The target was an EthD domain-containing protein from Eurotiomycetes.

Target sequence: MVYRAVVMYPNEPDTTFDEAYYKEHHMALVEQIWGKYGIKGWSIQKYTNAMDGSPSKYLIACTLEWESAESLQNAVKDPETPKIFEDIPKFTNKQPITLAGDSI

Starting nanobody, numbered sequentially rather than by an antibody scheme: QVQLVESGGGLVQAGGSLRLSCAASGSLYIILATGWYRQAPGKQRELVAAIYWVGFTVYADSVKGRFTISRGNAKNTVYLQMNSLSVEDTAVYYCAAKTFAKPEDVSKPEAYSYWGQGTQVTVSS

The two are predicted to dock like this:
């Protein structure tokens, strides 16, 4: 069964986001550190507008698919995990929201 | 804008315990990590412990196993529990907040945009 984590970055007037760095460097770092813990895949979505035409509340969302909740928990405990967190300021100035849950 | 207010400092005997609190207010969503720094007379300000917004913690080697950094249920307060205190722990302790706008590592004082006024911890033998 797949366990999904979603990382969402806010879309605010002063938001900066380097998409190329995120896709090329940050996700490579994530795979380097967490890949051994059972990442099954990931996808990145960009949102500019909500369906009603207003600006989207979130600019970028990344969905990471894990083999299990335990896989994610073990990955986060890796001693190198702070390198992933410290890389965030290199592509955005906003705190991401992170959620994780089971398929239903 | 973030404001930080420390409390809980004071005089304590060697071997004793003390709990520092850092109350944060303002735009808390911009904080990547909250750290405790200390500065003894004549020394450079040094990292004691830090807690990332997701709850991951890091510690200086000199306090590992004795000090614990944690966040309160309301998430606007960060605590530093200091056990087995010795005279070498005497310092002014500062709470500091690192935002997502700074690329420097949590161990570097220049990574922190907001600082409290500091609270004195004195350990007597």

All structures and binding effects described here were predicted by computation, and none was measured.

The first mutant, F56Y in the nanobody's CDR2, was predicted to boost binding. The phenylalanine had rested against target residues T81, P82 and F85. Tyrosine kept those contacts, reached the target's K77 and formed a hydrogen bond to the backbone of D78, while binder W53 gained one to the backbone of target P96. Adding a hydroxyl without giving up the ring probably accounted for the benefit. This mutant became the parent, the design on which further replacements were made and judged.

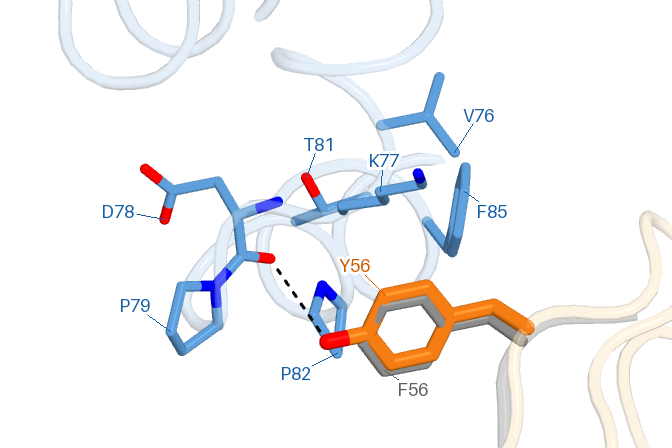
F56Y is shown with the old side chain in gray, the new one in orange and target residues, including K77, D78, T81, P82 and F85, in blue. Throughout, dashed lines are the polar contacts of just the one model drawn; only those that persist from model to model count as bonds in the text.

F100S, in CDR3, came out far behind in the prediction. The parent's phenylalanine lay against target I88 and the loop formed by N93, K94, Q95 and P96. With serine, the nanobody could not be placed reliably on the target, presumably because so small and polar a side chain left that surface uncovered.

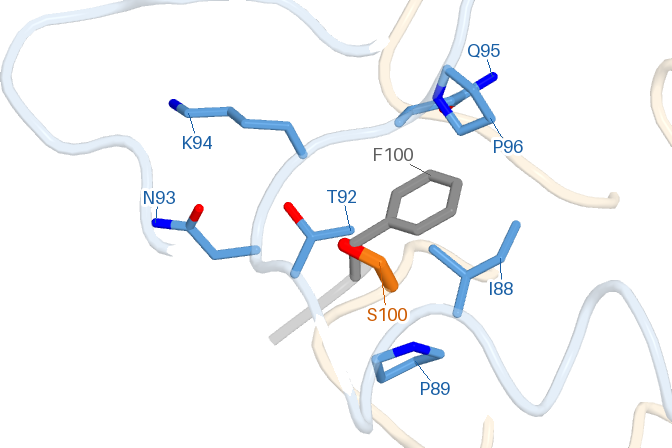
F100S is shown beside target I88, P89 and T92 through P96.

At the same position, F100R was predicted to be strongly deleterious. Again no dependable binding arrangement emerged. Arginine is large, but also flexible and charged, which suggested that bulk alone could not stand in for the flat, nonpolar ring.

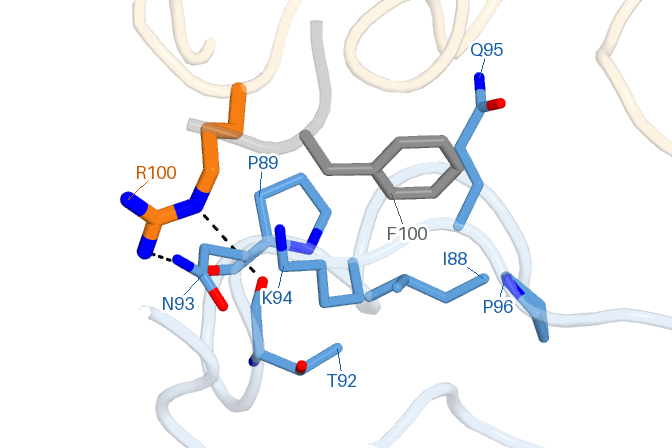
F100R appears with target I88, P89 and the loop from T92 to P96.

The CDR3 replacement E104G was predicted to boost binding greatly. Both glutamate and glycine only grazed target E86. Elsewhere, binder K98 lost its salt bridge to E86, and binder D105 went from resting against E86 to a close approach of like charges. These contacts did not explain the gain, although removing a negative charge near E86 or freeing the loop's backbone may have helped. E104G was carried forward.

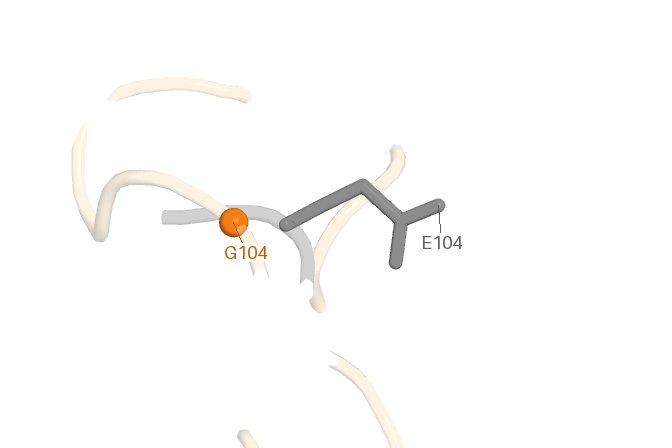
E104G is shown with no target residue near enough to be drawn.

Next door, D105N was predicted to be neutral. Asparagine turned the like-charge encounter with target E86 into a hydrogen bond, but binder W53 lost its bond to the backbone of target P96. The two changes may have offset each other, and the parent kept D105.

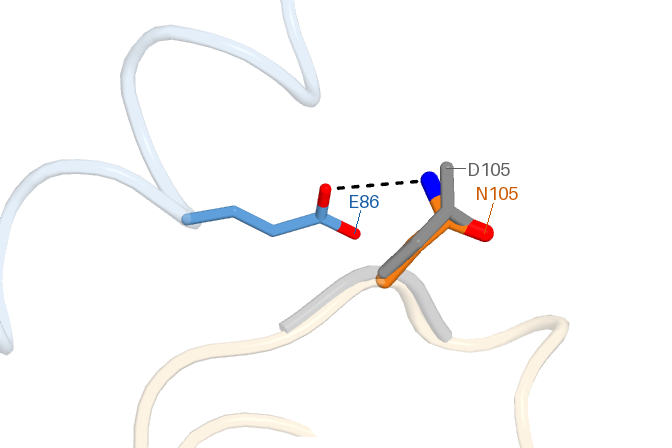
D105N is shown next to target E86.

With K102M, the nanobody was less likely to bind, by the model. Lysine and methionine alike made only glancing contact with target P89, yet the hydrogen bond from binder W53 to target P96 disappeared. The cost was therefore probably indirect, perhaps a shift in how CDR3 sat.

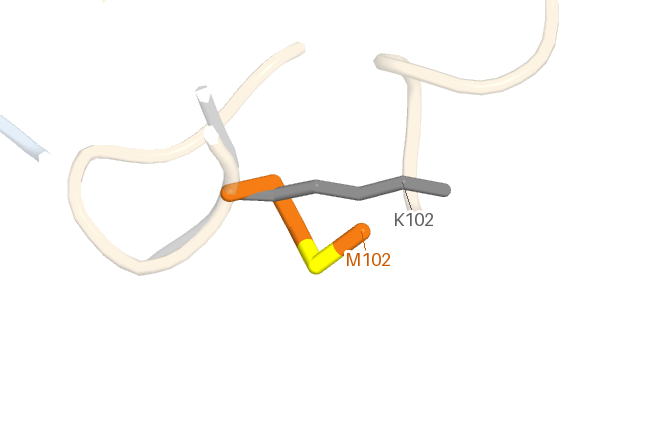
K102M is shown without target residues, none being close enough to draw.

P103K came out level with the parent in the prediction. Proline had leaned on target P89, whereas lysine lay against the neighboring K90. One contact along this target helix apparently served as well as the other, and the replacement was not kept.

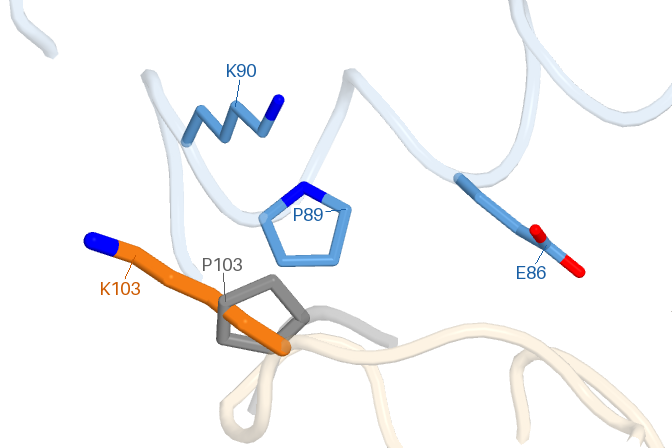
P103K appears with target E86, P89 and K90.

D105S was predicted to be beneficial. Serine removed the negative charge beside target E86 and only brushed that residue. Asparagine had also removed the charge, without benefit, so relief of repulsion was unlikely to be the whole story. The smaller serine may have provided that relief while sparing the hydrogen bond from binder W53 to target P96. The parent now carried F56Y, E104G and D105S.

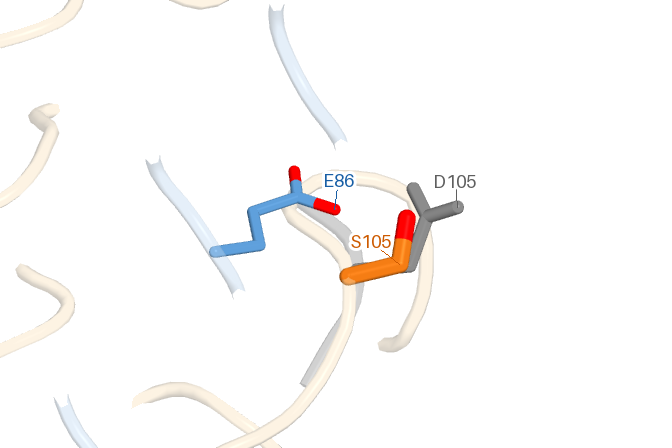
D105S is shown next to target E86.

T99V, also in CDR3, was inferior by the score. Threonine had made marginal contact with target P89, and valine had no consistent contact with the target. So small a difference explained little, though the similar size of the two side chains pointed to a possible role for the hydroxyl in shaping the binder loop.

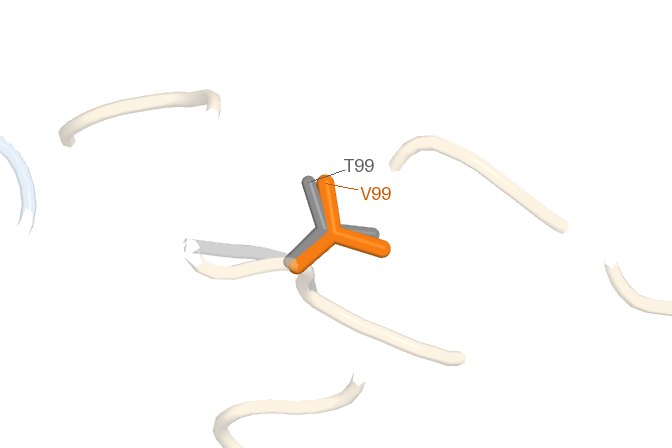
T99V is shown with no target residue within drawing range.

In CDR2, Y52V was predicted to diminish binding sharply. Tyrosine had covered P82, F85 and E86 on the target's helical surface and formed a hydrogen bond with E86. The valine mutant yielded no trustworthy complex, probably because a short, branched side chain could not span that patch.

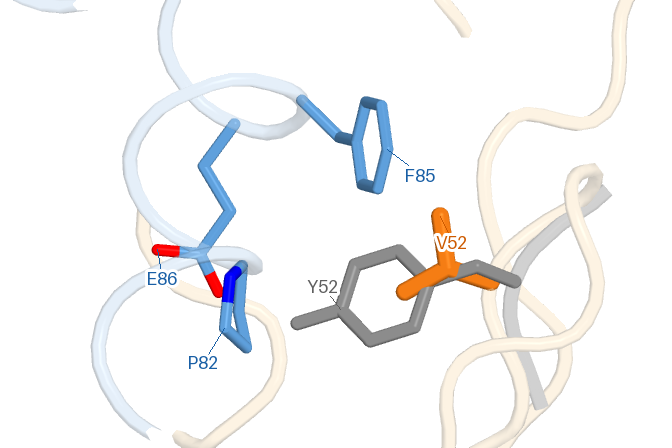
Y52V is shown against target P82, F85 and E86.

The CDR1 replacement I31L left predicted binding essentially unchanged. Both residues formed a backbone hydrogen bond with target Q95, an interaction that plausibly depended little on the branching of the side chain. The parent retained isoleucine.

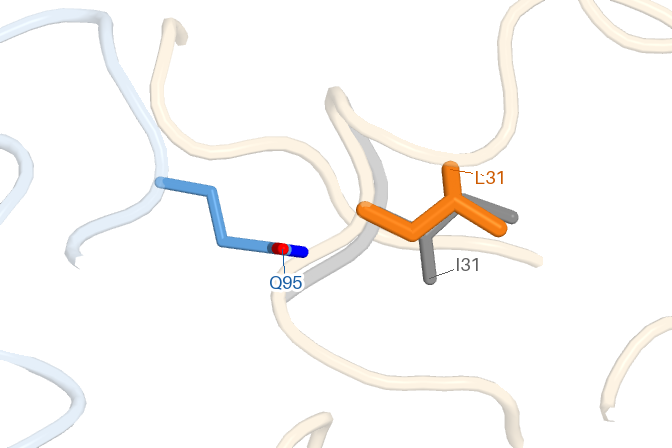
I31L appears beside target Q95.

F100H made the nanobody far less likely to bind, by the model. Where phenylalanine had fitted against target I88 and N93 through P96, histidine left the binding arrangement uncertain. Its ring is smaller and more polar, so aromatic character alone seemed insufficient here.

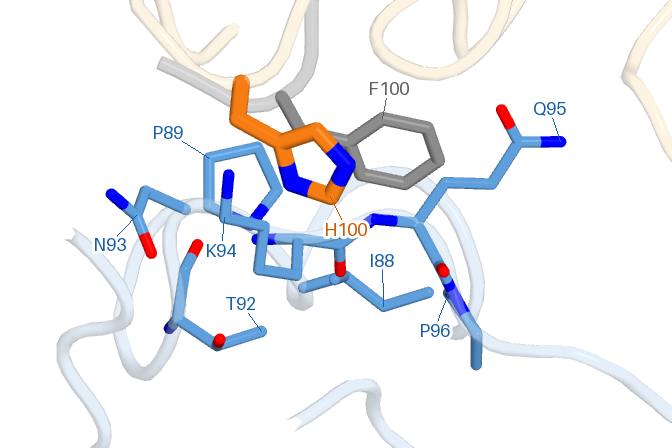
F100H is shown with target I88, P89 and T92 through P96.

F100V was markedly inferior by the score. Valine still touched target N93, but no longer reached I88, K94, Q95 or P96, and binder Y29 lost its backbone hydrogen bond with target Q95. The site appeared to need the reach of the phenyl ring as well as its hydrophobicity.

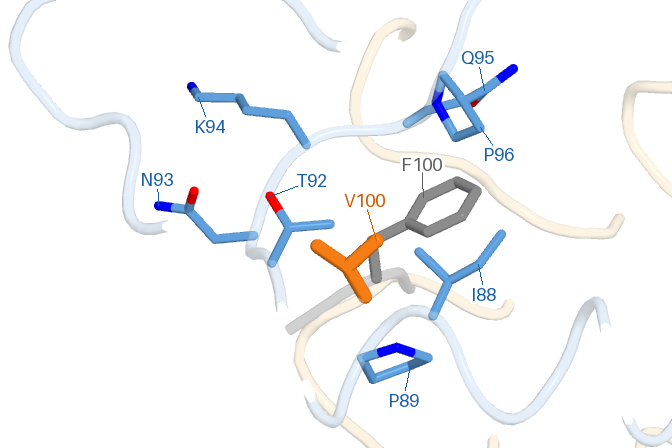
F100V appears with target I88, P89 and the loop from T92 to P96.

A double mutant, L32I with F100Y, came out far behind in the prediction. In the parent, L32 touched target P89 while F100 lay against I88 and the adjoining target loop. The mutant could not be positioned with any certainty. Either the altered branching at 32 or the added hydroxyl at 100 could have spoiled the fit, and neither was tested alone.

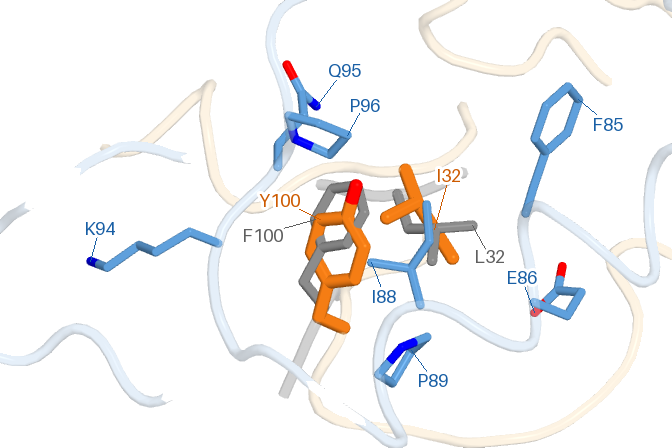
L32I and F100Y are shown with target residues including F85, I88, P89, Q95 and P96.

Y52W was predicted to be highly deleterious. Tryptophan still covered target P82, F85 and E86, but made no hydrogen bond to E86. Binder Y29 also lost its bond with target Q95, binder Y56 drew away from target K77, and binder F100 traded target P96 for P89. Such scattered changes suggested that the larger ring had nudged the whole nanobody out of its seat.

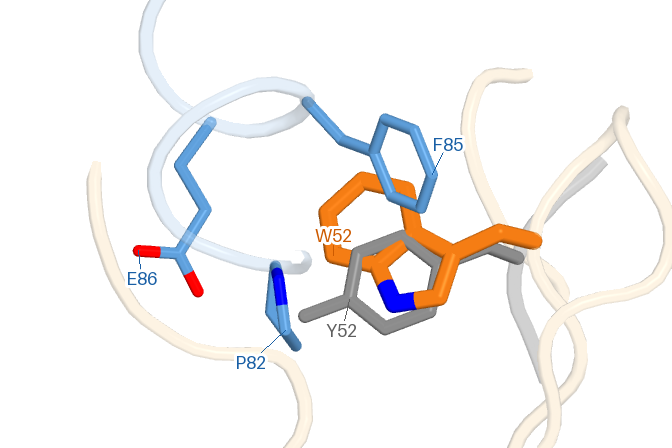
Y52W is shown against target P82, F85 and E86.

Together, W53L and G104R were predicted to diminish binding severely. The parent's tryptophan bridged the target's helical F85 and I88 and its loop residues Q95 and P96, while the glycine just skimmed target E86. No reliable complex was obtained for the mutant. Leucine may have been too small for that bridge, or arginine may have disturbed CDR3, but the effects could not be separated.

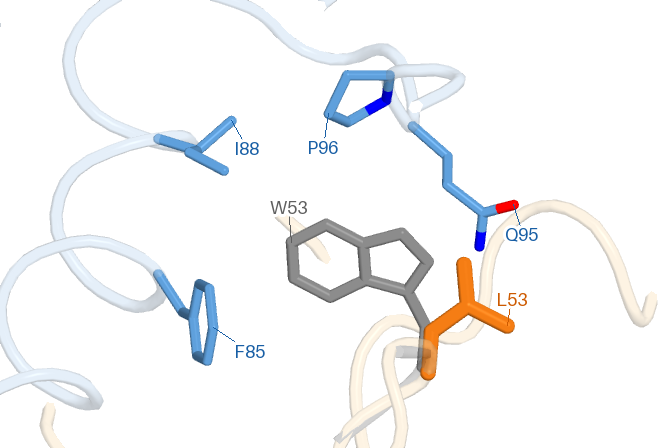
W53L is shown with the mutant laid onto the parent's pose, beside target F85, I88, Q95 and P96.

The CDR2 pair Y52F and Y56L came out ahead in the prediction. F52 kept the contacts with target P82, F85 and E86 while giving up the hydrogen bond to E86. L56 stayed against target T81, P82 and F85, but lost the tyrosine's contacts with V76 and K77 and its bond to the D78 backbone. Nonpolar side chains may have suited the patch around P82 and F85, since a buried hydroxyl must shed water to form its hydrogen bond. Neither replacement could be credited alone, and both entered the parent.

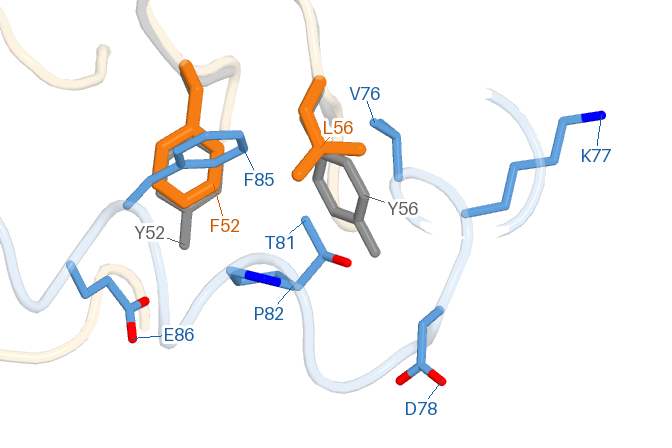
Y52F and Y56L appear with target V76, K77, D78, T81, P82, F85 and E86.

Y29S, in CDR1, was predicted to be neutral. The backbone hydrogen bond with target Q95 survived the loss of the ring, suggesting that this position contributed mainly through its main chain. The parent kept tyrosine.

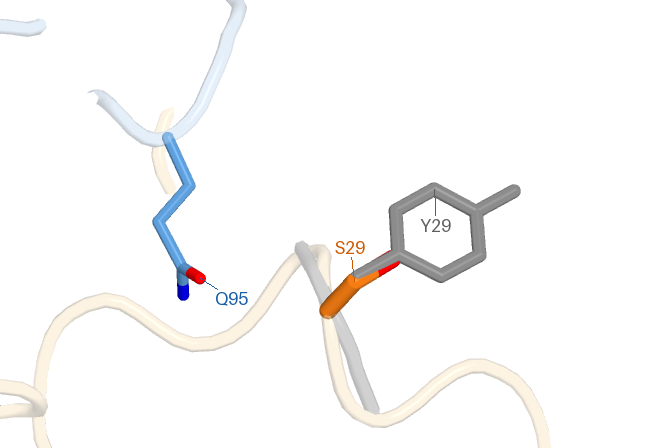
Y29S is shown beside target Q95.

The best design overall carried Y52F, F56L (by way of tyrosine), E104G and D105S. It came out far ahead of the starting nanobody in the prediction, and its interface was modelled with confidence.

Final sequence: QVQLVESGGGLVQAGGSLRLSCAASGSLYIILATGWYRQAPGKQRELVAAIFWVGLTVYADSVKGRFTISRGNAKNTVYLQMNSLSVEDTAVYYCAAKTFAKPGSVSKPEAYSYWGQGTQVTVSS

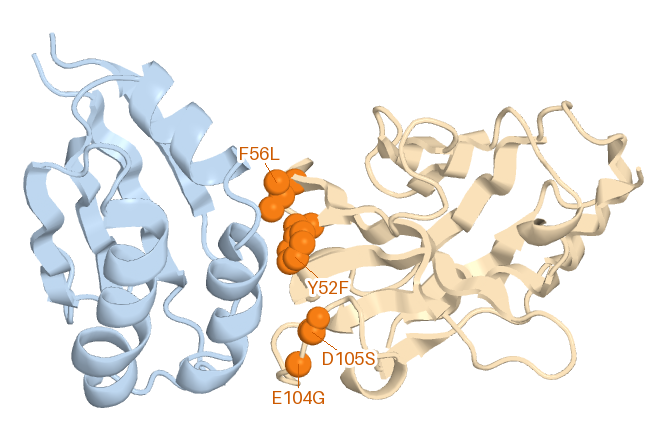
The final complex is shown with the target in pale blue, the binder in pale orange and the side chains that differ from the start as orange spheres.

Overall, the predictions favored a largely nonpolar binder surface laid across the target's helical residues from T81 to P89 and its loop from N93 to P96. Binder position 100 called for phenylalanine, with smaller, more polar and charged replacements all faring far worse. Position 52 favored a single aromatic ring, as valine seemed too short and tryptophan too bulky. At 56, tyrosine improved on phenylalanine, and leucine served well alongside F52. Binder W53 linked the target's helix and loop, although it was never replaced alone. Binder L32, V54, V58 and P103 added nonpolar contacts around target P82, F85 and P89.

Backbone hydrogen bonds joined binder V106 to target E86, and binder positions 29 and 31 to target Q95, where the side-chain changes tried were tolerated. Near target E86, the predictions favored small, uncharged residues at binder positions 104 and 105. They argued against acidic side chains there, against the nonpolar replacements tried at binder T99 and K102, and against judging a design by any single hydrogen bond or salt bridge.